# Reshaping a minibinder against a Niabella VCBS repeat protein

The target was a VCBS repeat-containing protein from Niabella, possibly a single domain of it. Its site lay mostly on β-strands and neighbouring loops, where charged and polar side chains mixed with hydrophobic patches.

Target sequence: MKTFSLFMAIACFHFSAAQPQKLPDYFKTEVPRGWVCDALITGDLNKDQQPDAVLVIRNTSAGNFKLHDGLGQDTLDLNPRRLLIYFREGRGYRKILSTDQFLPSVNSAVNPCLADPFAEGSIGIERGLLKMGFHYWLSCGSYEVTDWDYTFRFQQGRFELIGLDVSSLHRASGEMSATSYNFMTGKKQEISGGNEFFPEKDHPGERWSVIKKRPLLNLAVMTDHTVKNRDW

Starting binder, 78 residues: MDIFRLRGFGRFRLIYQYRKLSPEEREEFDREAEELAEEYGISDDDDSYDDDDDSGMSVSTFALFVRLRRLLRRLARR

The predicted pose of the binder on its target:
Amino acid sequence: MKTFSLFMAIACFHFSAAQPQKLPDYFKTEVPRGWVCDALITGDLNKDQQPDAVLVIRNTSAGNFKLHDGLGQDTLDLNPRRLLIYFREGRGYRKILSTDQFLPSVNSAVNPCLADPFAEGSIGIERGLLKMGFHYWLSCGSYEVTDWDYTFRFQQGRFELIGLDVSSLHRASGEMSATSYNFMTGKKQEISGGNEFFPEKDHPGERWSVIKKRPLLNLAVMTDHTVKNRDW
Amino acid sequence: MDIFRLRGFGRFRLIYQYRKLSPEEREEFDREAEELAEEYGISDDDDSYDDDDDSGMSVSTFALFVRLRRLLRRLARR
């Protein structure tokens, strides 16, 4: 057996948002008519040593496809994605979370050049933590590529954002940087000065600062804009 | 060493790209990634959110990820 996360990936991730996956019988009724499954992952989220479930579904309504005349995609799929979380209880499941507000749609009306951040990203459960990564790549208008990696822990009866890791690559210069927020310790770390084109010659350095004290964010009420442009 | 458990830096993007490699390419990546991790003195880590440890993603881990990203690009192109 290889010693890296391939084992976890097979057990925990659906292999792409591009194709529906088969569902266990229990979850067939959780996908309404007109919706498709983009991901189903399992793992222990509440420390009871029973595998819980996270389901991502996407609406396919024809009314949410919009024609676009300009740069980027010709047709924009603006259908919502829904995130569903279930805790295993006995031989069944209890739905803990359902939100249409957090996961990105396939396309963006605000930025038609944006590729689907979820399809190029990932979702998983690791050591009891729910982790979601979104990849922001633009076909026009910017060379900056970012990855936003969210870490949630179930505590206080809800999924709270305990960490956020944002990385940046400039496609033209190769410049790379990262910012890591630890909301449990209240510390922010910024690393800059990396270069993908010349990694043997770069000289990355770090800087630490303090995050403003605030209640932890609750996944149930977060949107796709909650952390963007937020002053930490 | 499981580099995909290291926190930060678009780690899920690396997992995504790794999965697209052929079995032979993944074996090459695994070998070179382990050599790079030893070069940078990186060991498995984990869960910095759970304690008062001030170590976020170290500069060495960041540098390792810059090199791993380049390695994945080369292997995917041959």

All structures and outcomes here were computed, and none was checked by experiment. Each step applied changes to the incumbent, the best design so far. Changed residues always belong to the binder, and their contact partners to the target.

## Step 1: Positions 4, 27 and 62

Phe4 went to Ser, Glu27 to Trp and Phe62 to Ile. Only Phe62, in helix 3, had engaged the target, lying against a patch that included Met176, Ala178, Ile191 and Pro204.

The variant was less likely to bind, by the model, and was dropped. It could not be placed reliably. Isoleucine may have covered the patch less well than a broad ring, though the other changes could have contributed.

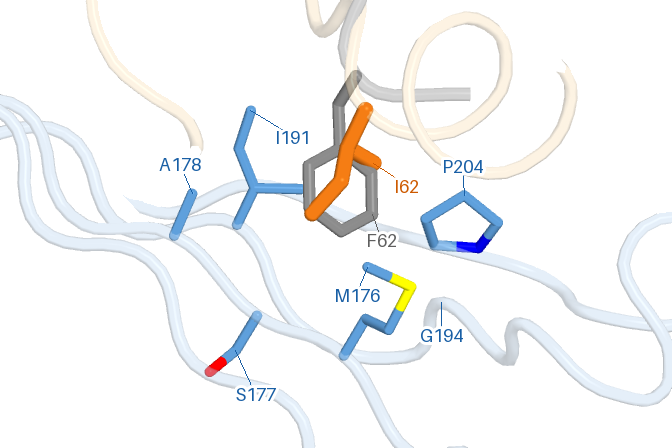
Phe62 to Ile, overlaid on the earlier pose near target Met176, Ile191 and Pro204, with the old side chain gray, the new orange and target residues blue. These views use one predicted model apiece and draw its polar contacts as dashes; the text goes by what most predictions agree on, which may be fewer bonds.

## Step 2: Positions 5 and 49

Two loop residues changed, Arg5 to Phe and Tyr49 to Gln. Arg5 had sat near the like-charged target Arg127, while Tyr49 had covered Thr151, Ile162, Gly163 and Asn182 and hydrogen-bonded to Asp165.

The modelled interface deteriorated, leaving the starting design in place. No dependable pose emerged, but losing the tyrosine ring plausibly outweighed any relief of charge repulsion.

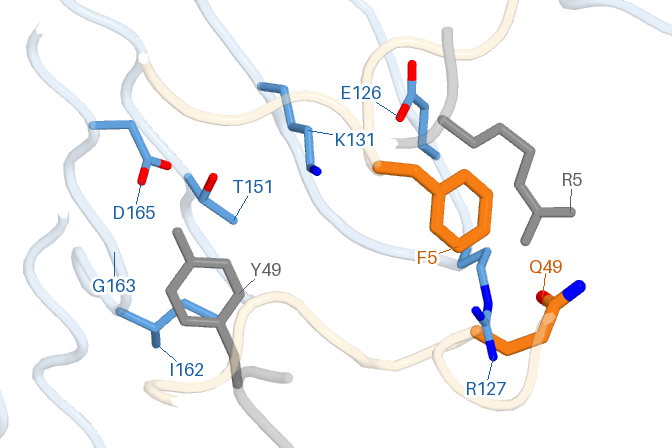
Tyr49 to Gln and Arg5 to Phe, overlaid on the earlier pose near target Arg127, Thr151 and Asp165.

## Step 3: Positions 12 and 66

Phe12 went to Asn in helix 1, and Val66 to Ile in helix 3. Phe12 had rested against target Ser122 and Lys131, and Val66 against Met176.

The modelled interface improved greatly, and this design became the incumbent. Asn12 hydrogen-bonded to target Ser122 and Asp149 and lay against Gly133, while Ile66 reached Gly194 as well as Met176. A small amide probably suited the polar surface, and the larger aliphatic side chain may have filled space, but their contributions could not be separated.

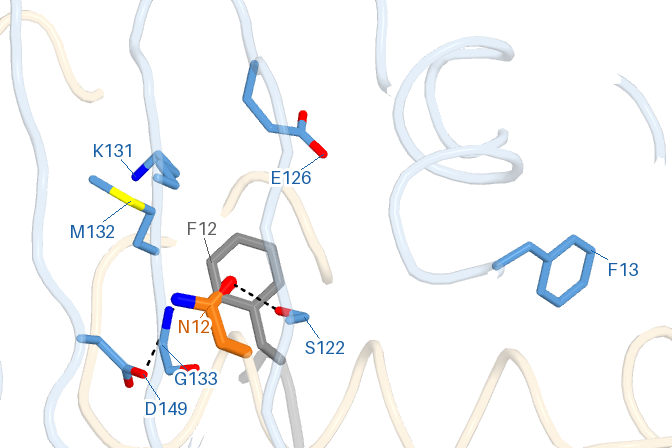
Phe12 to Asn, with target Ser122, Lys131, Gly133 and Asp149.

## Step 4: Positions 5 and 13

Arg5 changed to Lys and Arg13 to Met. Arg5 had pressed against target Arg127. Arg13, in helix 1, had formed a salt bridge with Glu120 and touched His135 and Asp147.

By the model, the result was more likely to bind, so both changes were kept. Lys5 met target Glu126, Met13 lay against Asp147 and Ser167, and binder Asn12 gained a hydrogen bond to Asp147. Reduced repulsion or a better seating of helix 1 may have repaid the lost salt bridge.

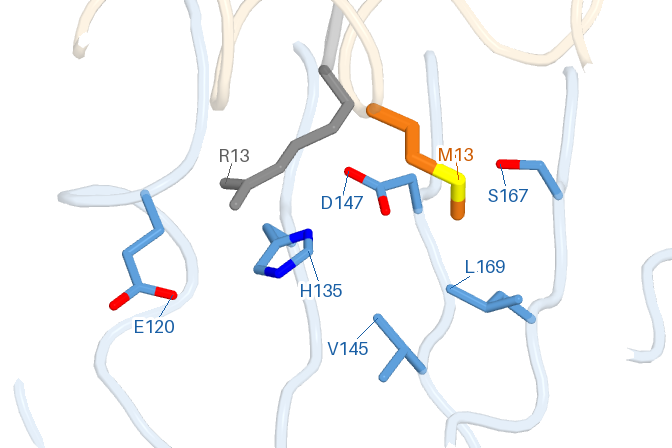
Arg13 to Met, with target Glu120, His135, Asp147 and Ser167.

## Step 5: Positions 27 and 44

Glu27, off the interface in helix 2, went to Ala. Loop residue Asp44, which had made a backbone hydrogen bond to target Arg127, went to Glu.

The modelled interface deteriorated and the incumbent stayed. Ala27 remained unengaged, while Glu44 only grazed target Lys2 and Arg127. The longer side chain may have unsettled the loop despite its unchanged charge.

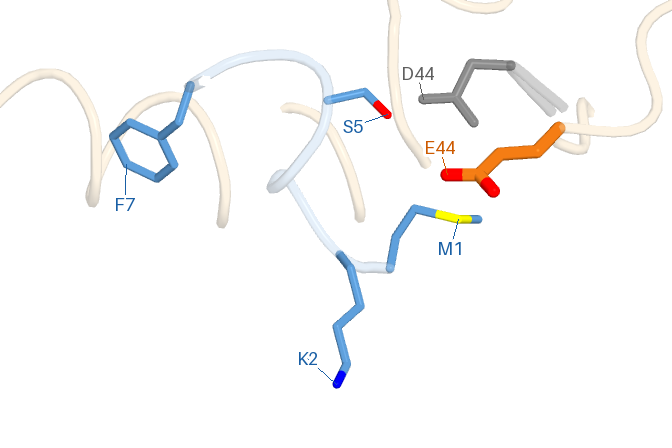
Asp44 to Glu, with target Met1, Lys2, Ser5 and Phe7.

## Step 6: Positions 15, 54 and 56

Ile15 went to Tyr, Asp54 to Tyr and Gly56 to Leu. Ile15, in helix 1, had touched target Ser122. In the loop, Asp54 had met Trp208, and Gly56 had brushed Ser180 and Gln189.

This design was less likely to bind, by the model, and was set aside. Tyr15 and Leu56 found no new partners. Tyr54 moved onto target Thr151, Gly163 and Asn182, while binder Tyr49 lost its hydrogen bonds there, suggesting that the rings competed for one site.

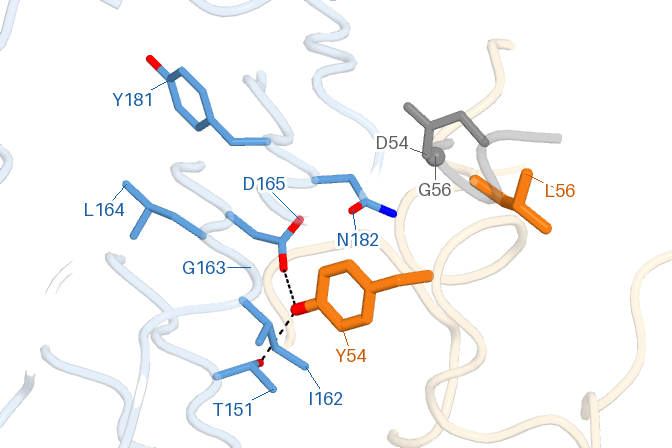
Asp54 to Tyr and Gly56 to Leu near target Thr151, Asp165 and Asn182, with the old binder overlaid on the new pose.

## Step 7: Positions 9 and 58

The changes were Phe9 to Tyr and Ser58 to Val, both in loops. Phe9 had rested on target Ser167 and Ala178, whereas Ser58 had only skimmed Gln189, Ile191 and Glu206.

The modelled interface deteriorated sharply, and neither change survived. The binder adopted another pose, with neither new residue holding the target. Phe9's site perhaps had no room for an added hydroxyl, although Val58 could also have been responsible.

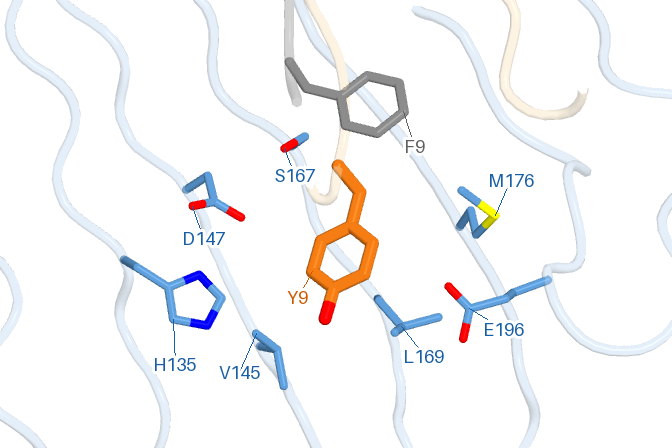
Phe9 to Tyr near target Asp147, Ser167 and Met176, with the old binder overlaid on the new pose.

## Step 8: Positions 12 and 76

Asn12 went to Gln and Ala76 to Leu. Asn12 had hydrogen-bonded to target Ser122, Asp147 and Asp149, while Ala76, in helix 3, had no lasting partner.

By the model, binding became far less likely, and the incumbent held. The binder docked differently, with Gln12 bonding to the backbone of target Ser168 and Ser177 and Leu76 unengaged. An extra methylene probably pushed the amide out of register with its former partners.

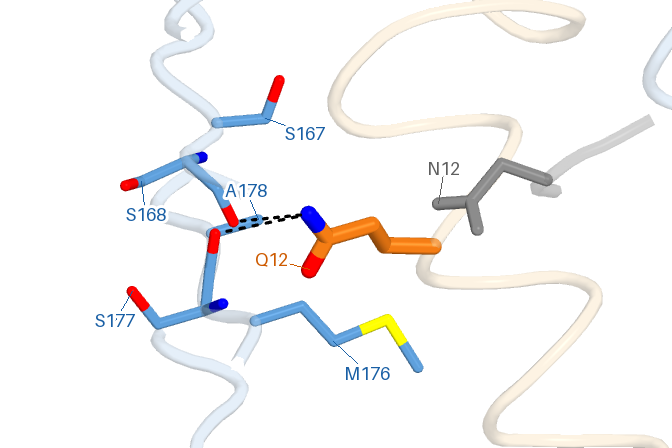
Asn12 to Gln near target Ser168, Met176 and Ser177, with the old binder overlaid on the new pose.

## Step 9: Positions 12, 47 and 52

Asn12 changed to His, Asp47 to Leu and Asp52 to Ala. Besides Asn12's polar network, this involved two loop residues: Asp47 had a salt bridge to target Arg127, and Asp52 a backbone hydrogen bond to Lys187.

The modelled interface deteriorated severely, and the variant was discarded. With no trustworthy pose, the cause stayed uncertain, though disturbing several polar anchors together was a plausible one.

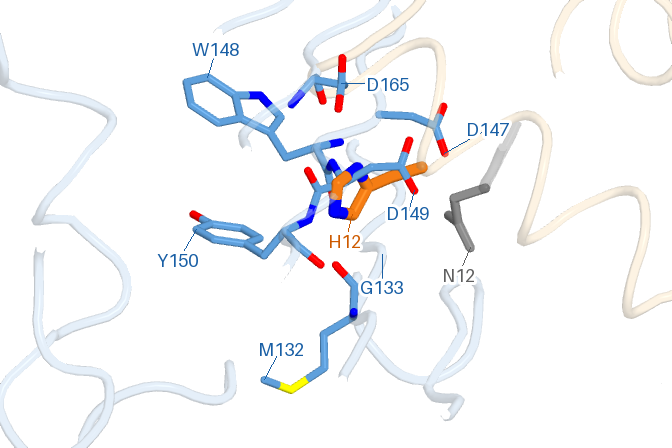
Asn12 to His, overlaid on the earlier pose near target Gly133, Asp147 and Asp149.

## Step 10: Positions 12 and 51

Asn12 to Gln was paired with Asp51 to Asn. Asn12 had linked target Ser122, Asp147 and Asp149, while loop residue Asp51 had only brushed Thr185.

The variant was far less likely to bind, by the model, and was rejected. Asn51 had no stable partner, and Gln12 again moved to target Ser168 and Ser177. The same relocation with a different companion change pointed to glutamine as the likely cause.

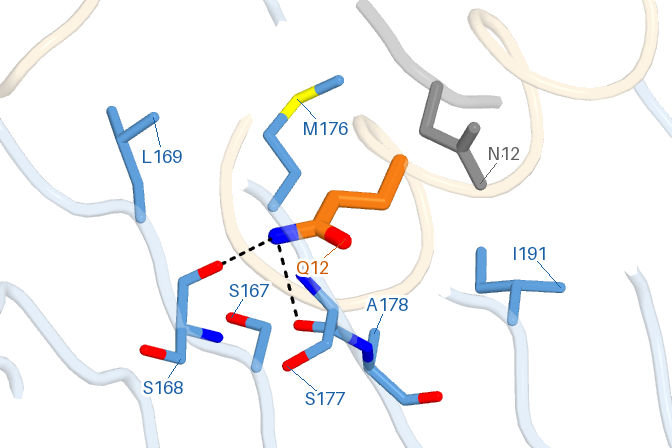
Asn12 to Gln near target Ser168, Ser177 and Ala178, with the old binder overlaid on the new pose.

## Step 11: Positions 66 and 70

In helix 3, Ile66 went to Leu and Arg70 to Glu. Ile66 had touched target Met176 and Gly194. Arg70 had bonded to the backbone of Asn195 and Glu196 and formed a salt bridge with Asp202.

The modelled interface deteriorated, so the incumbent remained. Leu66 turned to target Glu196 and Pro199, and Glu70 scarcely reached Pro199. Glutamate could not donate arginine's hydrogen bonds and was probably repelled by this acidic stretch.

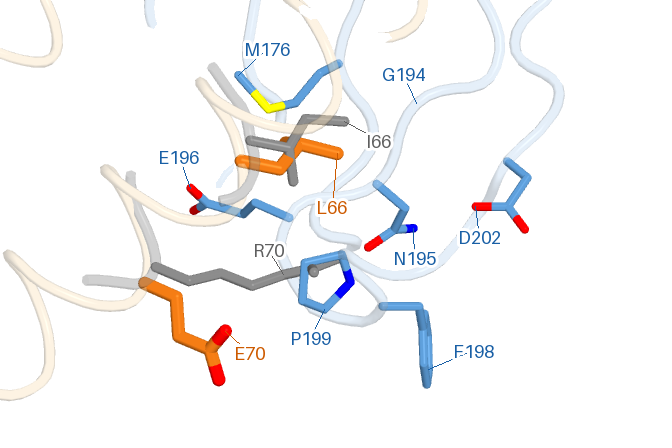
Ile66 to Leu and Arg70 to Glu, with target Met176, Glu196, Pro199 and Asp202.

## Step 12: Positions 12 and 24

Asn12, with its hydrogen bonds to target Ser122, Asp147 and Asp149, changed to Leu. Glu24, off the interface in helix 2, changed to Ser.

The model made this design far less likely to bind, and it was dropped. Leu12 stayed beside target Glu120, Gly121 and Asp147 but formed no hydrogen bonds. Similar size was apparently insufficient without the amide.

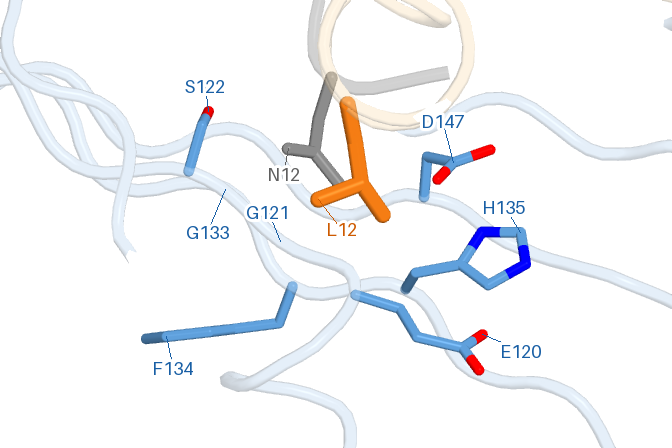
Asn12 to Leu, with target Glu120, Gly121, Ser122 and Asp147.

## Step 13: Positions 8, 49 and 54

Three loop residues changed: Gly8 to His, Tyr49 to Ile and Asp54 to Phe. Gly8 had grazed target Asp165 and Ser180, and Asp54 had touched Trp208. Tyr49 had spanned a patch including Leu129, Ile162 and Met184, and hydrogen-bonded to Thr151.

The modelled interface deteriorated greatly, and nothing was kept. In a shifted pose, His8 bonded to target Asp165, Ile49 moved to Arg127, and Phe54 occupied part of the vacated patch. Binder Asn12 also lost hydrogen bonds, suggesting that the disturbance spread beyond the loops.

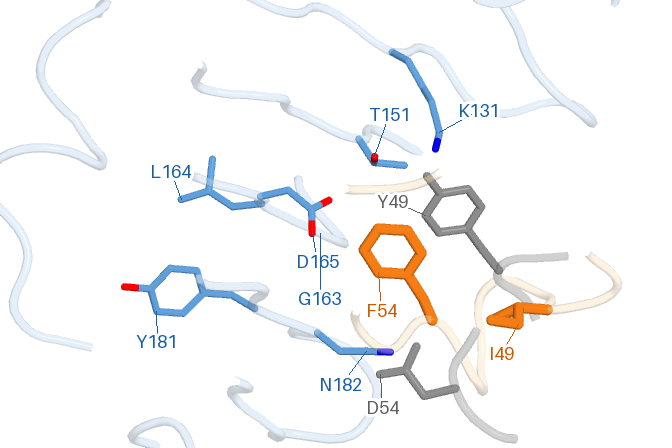
Tyr49 to Ile and Asp54 to Phe near target Thr151, Gly163 and Asn182, with the old binder overlaid on the new pose.

## Step 14: Positions 6 and 49

Leu6, an unengaged loop residue, went to Asp. Tyr49, seated around target Thr151 and Ile162, went to Leu.

Binding was far less likely, by the model, and the incumbent stood. The binder slid, Asp6 stayed free, and Leu49 made only a backbone hydrogen bond to target Arg127. Alongside the Gln and Ile variants, this suggested that neither polarity nor hydrophobicity alone replaced tyrosine.

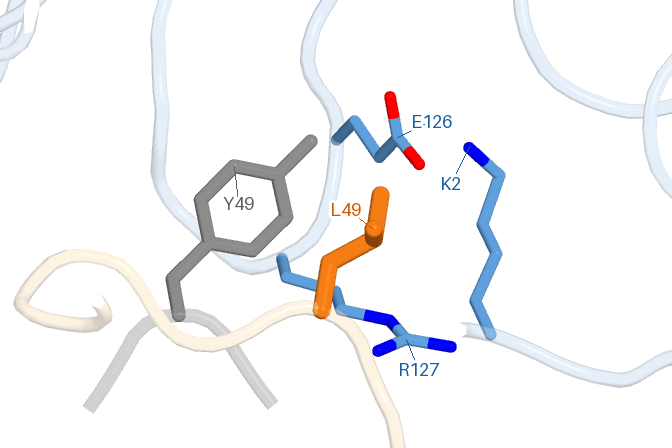
Tyr49 to Leu near target Lys2, Glu126 and Arg127, with the old binder overlaid on the new pose.

## Step 15: Positions 4 and 70

Phe4 changed to Pro and Arg70 to Met. Loop residue Phe4 had no regular partner, whereas Arg70 had held target Asn195, Glu196, Pro199 and Asp202.

The modelled interface deteriorated steeply, and the variant was discarded. The pose moved, Pro4 touched target Leu6, and Met70 retained only Pro199. Methionine seemed to replace arginine's aliphatic stem but not its charged tip, though proline may also have redirected the binder's N-terminus.

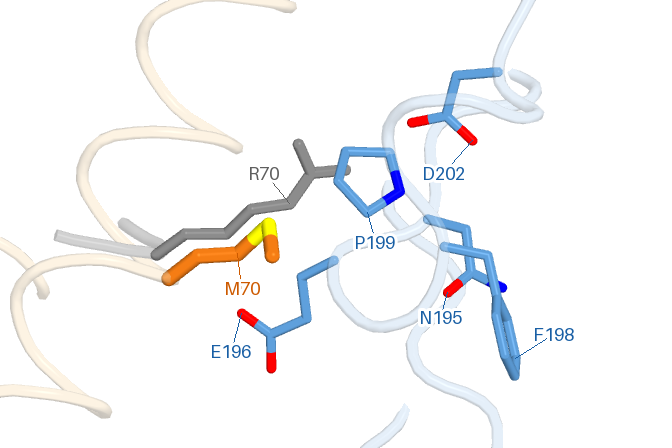
Arg70 to Met, with target Asn195, Glu196, Pro199 and Asp202.

## Step 16: Positions 4 and 8

Phe4 went to Asp and Gly8 to Tyr. Of these loop residues, only Gly8 had approached the target, lightly, at Asp165 and Ser180.

By the model, the design was less likely to bind and was not retained. Neither new residue engaged, yet the pose shifted and binder Arg11 exchanged target Lys131 for Asp165. Direct contacts did not explain the result, though the loop may have needed glycine's flexibility.

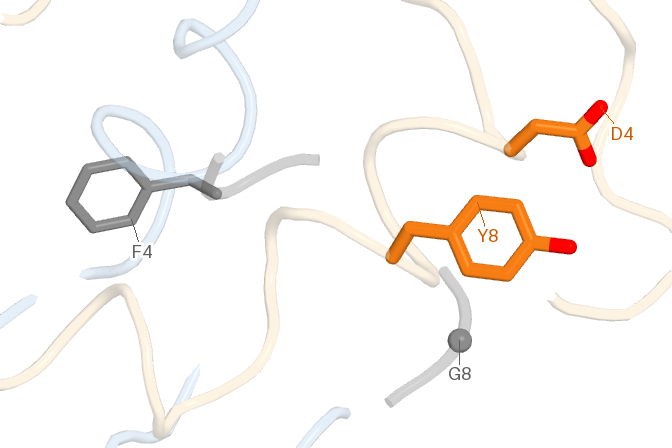
Phe4 to Asp and Gly8 to Tyr, with the old binder overlaid on the new pose and no target residue near enough to draw.

## Step 17: Positions 25, 56 and 69

Glu25 went to Gln, Gly56 to Asp and Arg69 to Tyr. Glu25 had been off the interface in helix 2, and Gly56 had brushed target Ser180 and Gln189. Arg69, in helix 3, had formed a salt bridge with Glu196.

The modelled interface improved, and all three changes were carried forward. Gln25 and Asp56 had no lasting partners, but Tyr69 lay across target Leu169, Met176 and Glu196, and binder Phe9 gained contact with Ile191. Wider hydrophobic coverage was a likely reason, although Tyr69 was never tested alone.

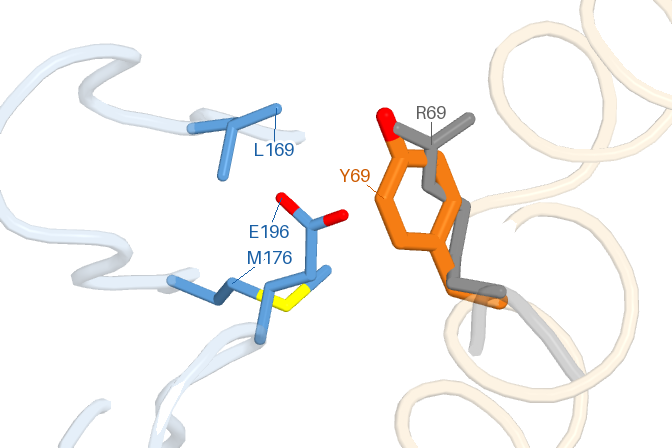
Arg69 to Tyr, with target Leu169, Met176 and Glu196.

## The resulting design

The design from step 17 was the best overall and, by the model, far more likely to bind than the start. It carried Arg5 to Lys, Phe12 to Asn, Arg13 to Met, Glu25 to Gln, Gly56 to Asp, Val66 to Ile and Arg69 to Tyr.

Final sequence: MDIFKLRGFGRNMLIYQYRKLSPEQREEFDREAEELAEEYGISDDDDSYDDDDDSDMSVSTFALFIRLYRLLRRLARR

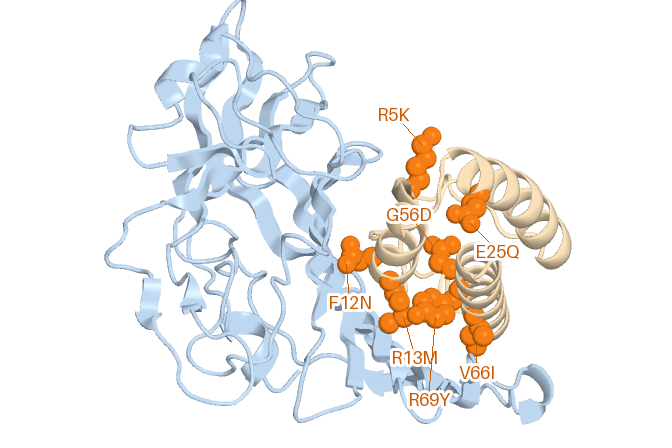
The final complex, with the target pale blue, the binder pale orange and side chains that differ from the start as orange spheres.

## What this target wanted from a binder

Because changes always came in groups, these preferences were inferences. The predictions most consistently favored a short amide at binder position 12, hydrogen-bonding among target Ser122, Asp147 and Asp149, and tyrosine at position 49, covering the patch around Thr151 and Ile162.

Along helix 3, they favored aromatic residues at 62 and 69 and isoleucine at 66, all gathered around target Met176, with arginine at 70 facing Glu196 and Asp202. Binder Phe9 and Met13 added nonpolar contact, while the binder's loop aspartates complemented target Arg127, Arg153 and Lys187.

The predictions disfavored designs with larger or nonpolar residues at binder position 12, nonaromatic residues at 49 or 62, no positive charge at 70, or bulky rings at 8 or 54. Salt bridges at 13 and 69 appeared expendable, as both gave way to side chains that lay against the target's strands.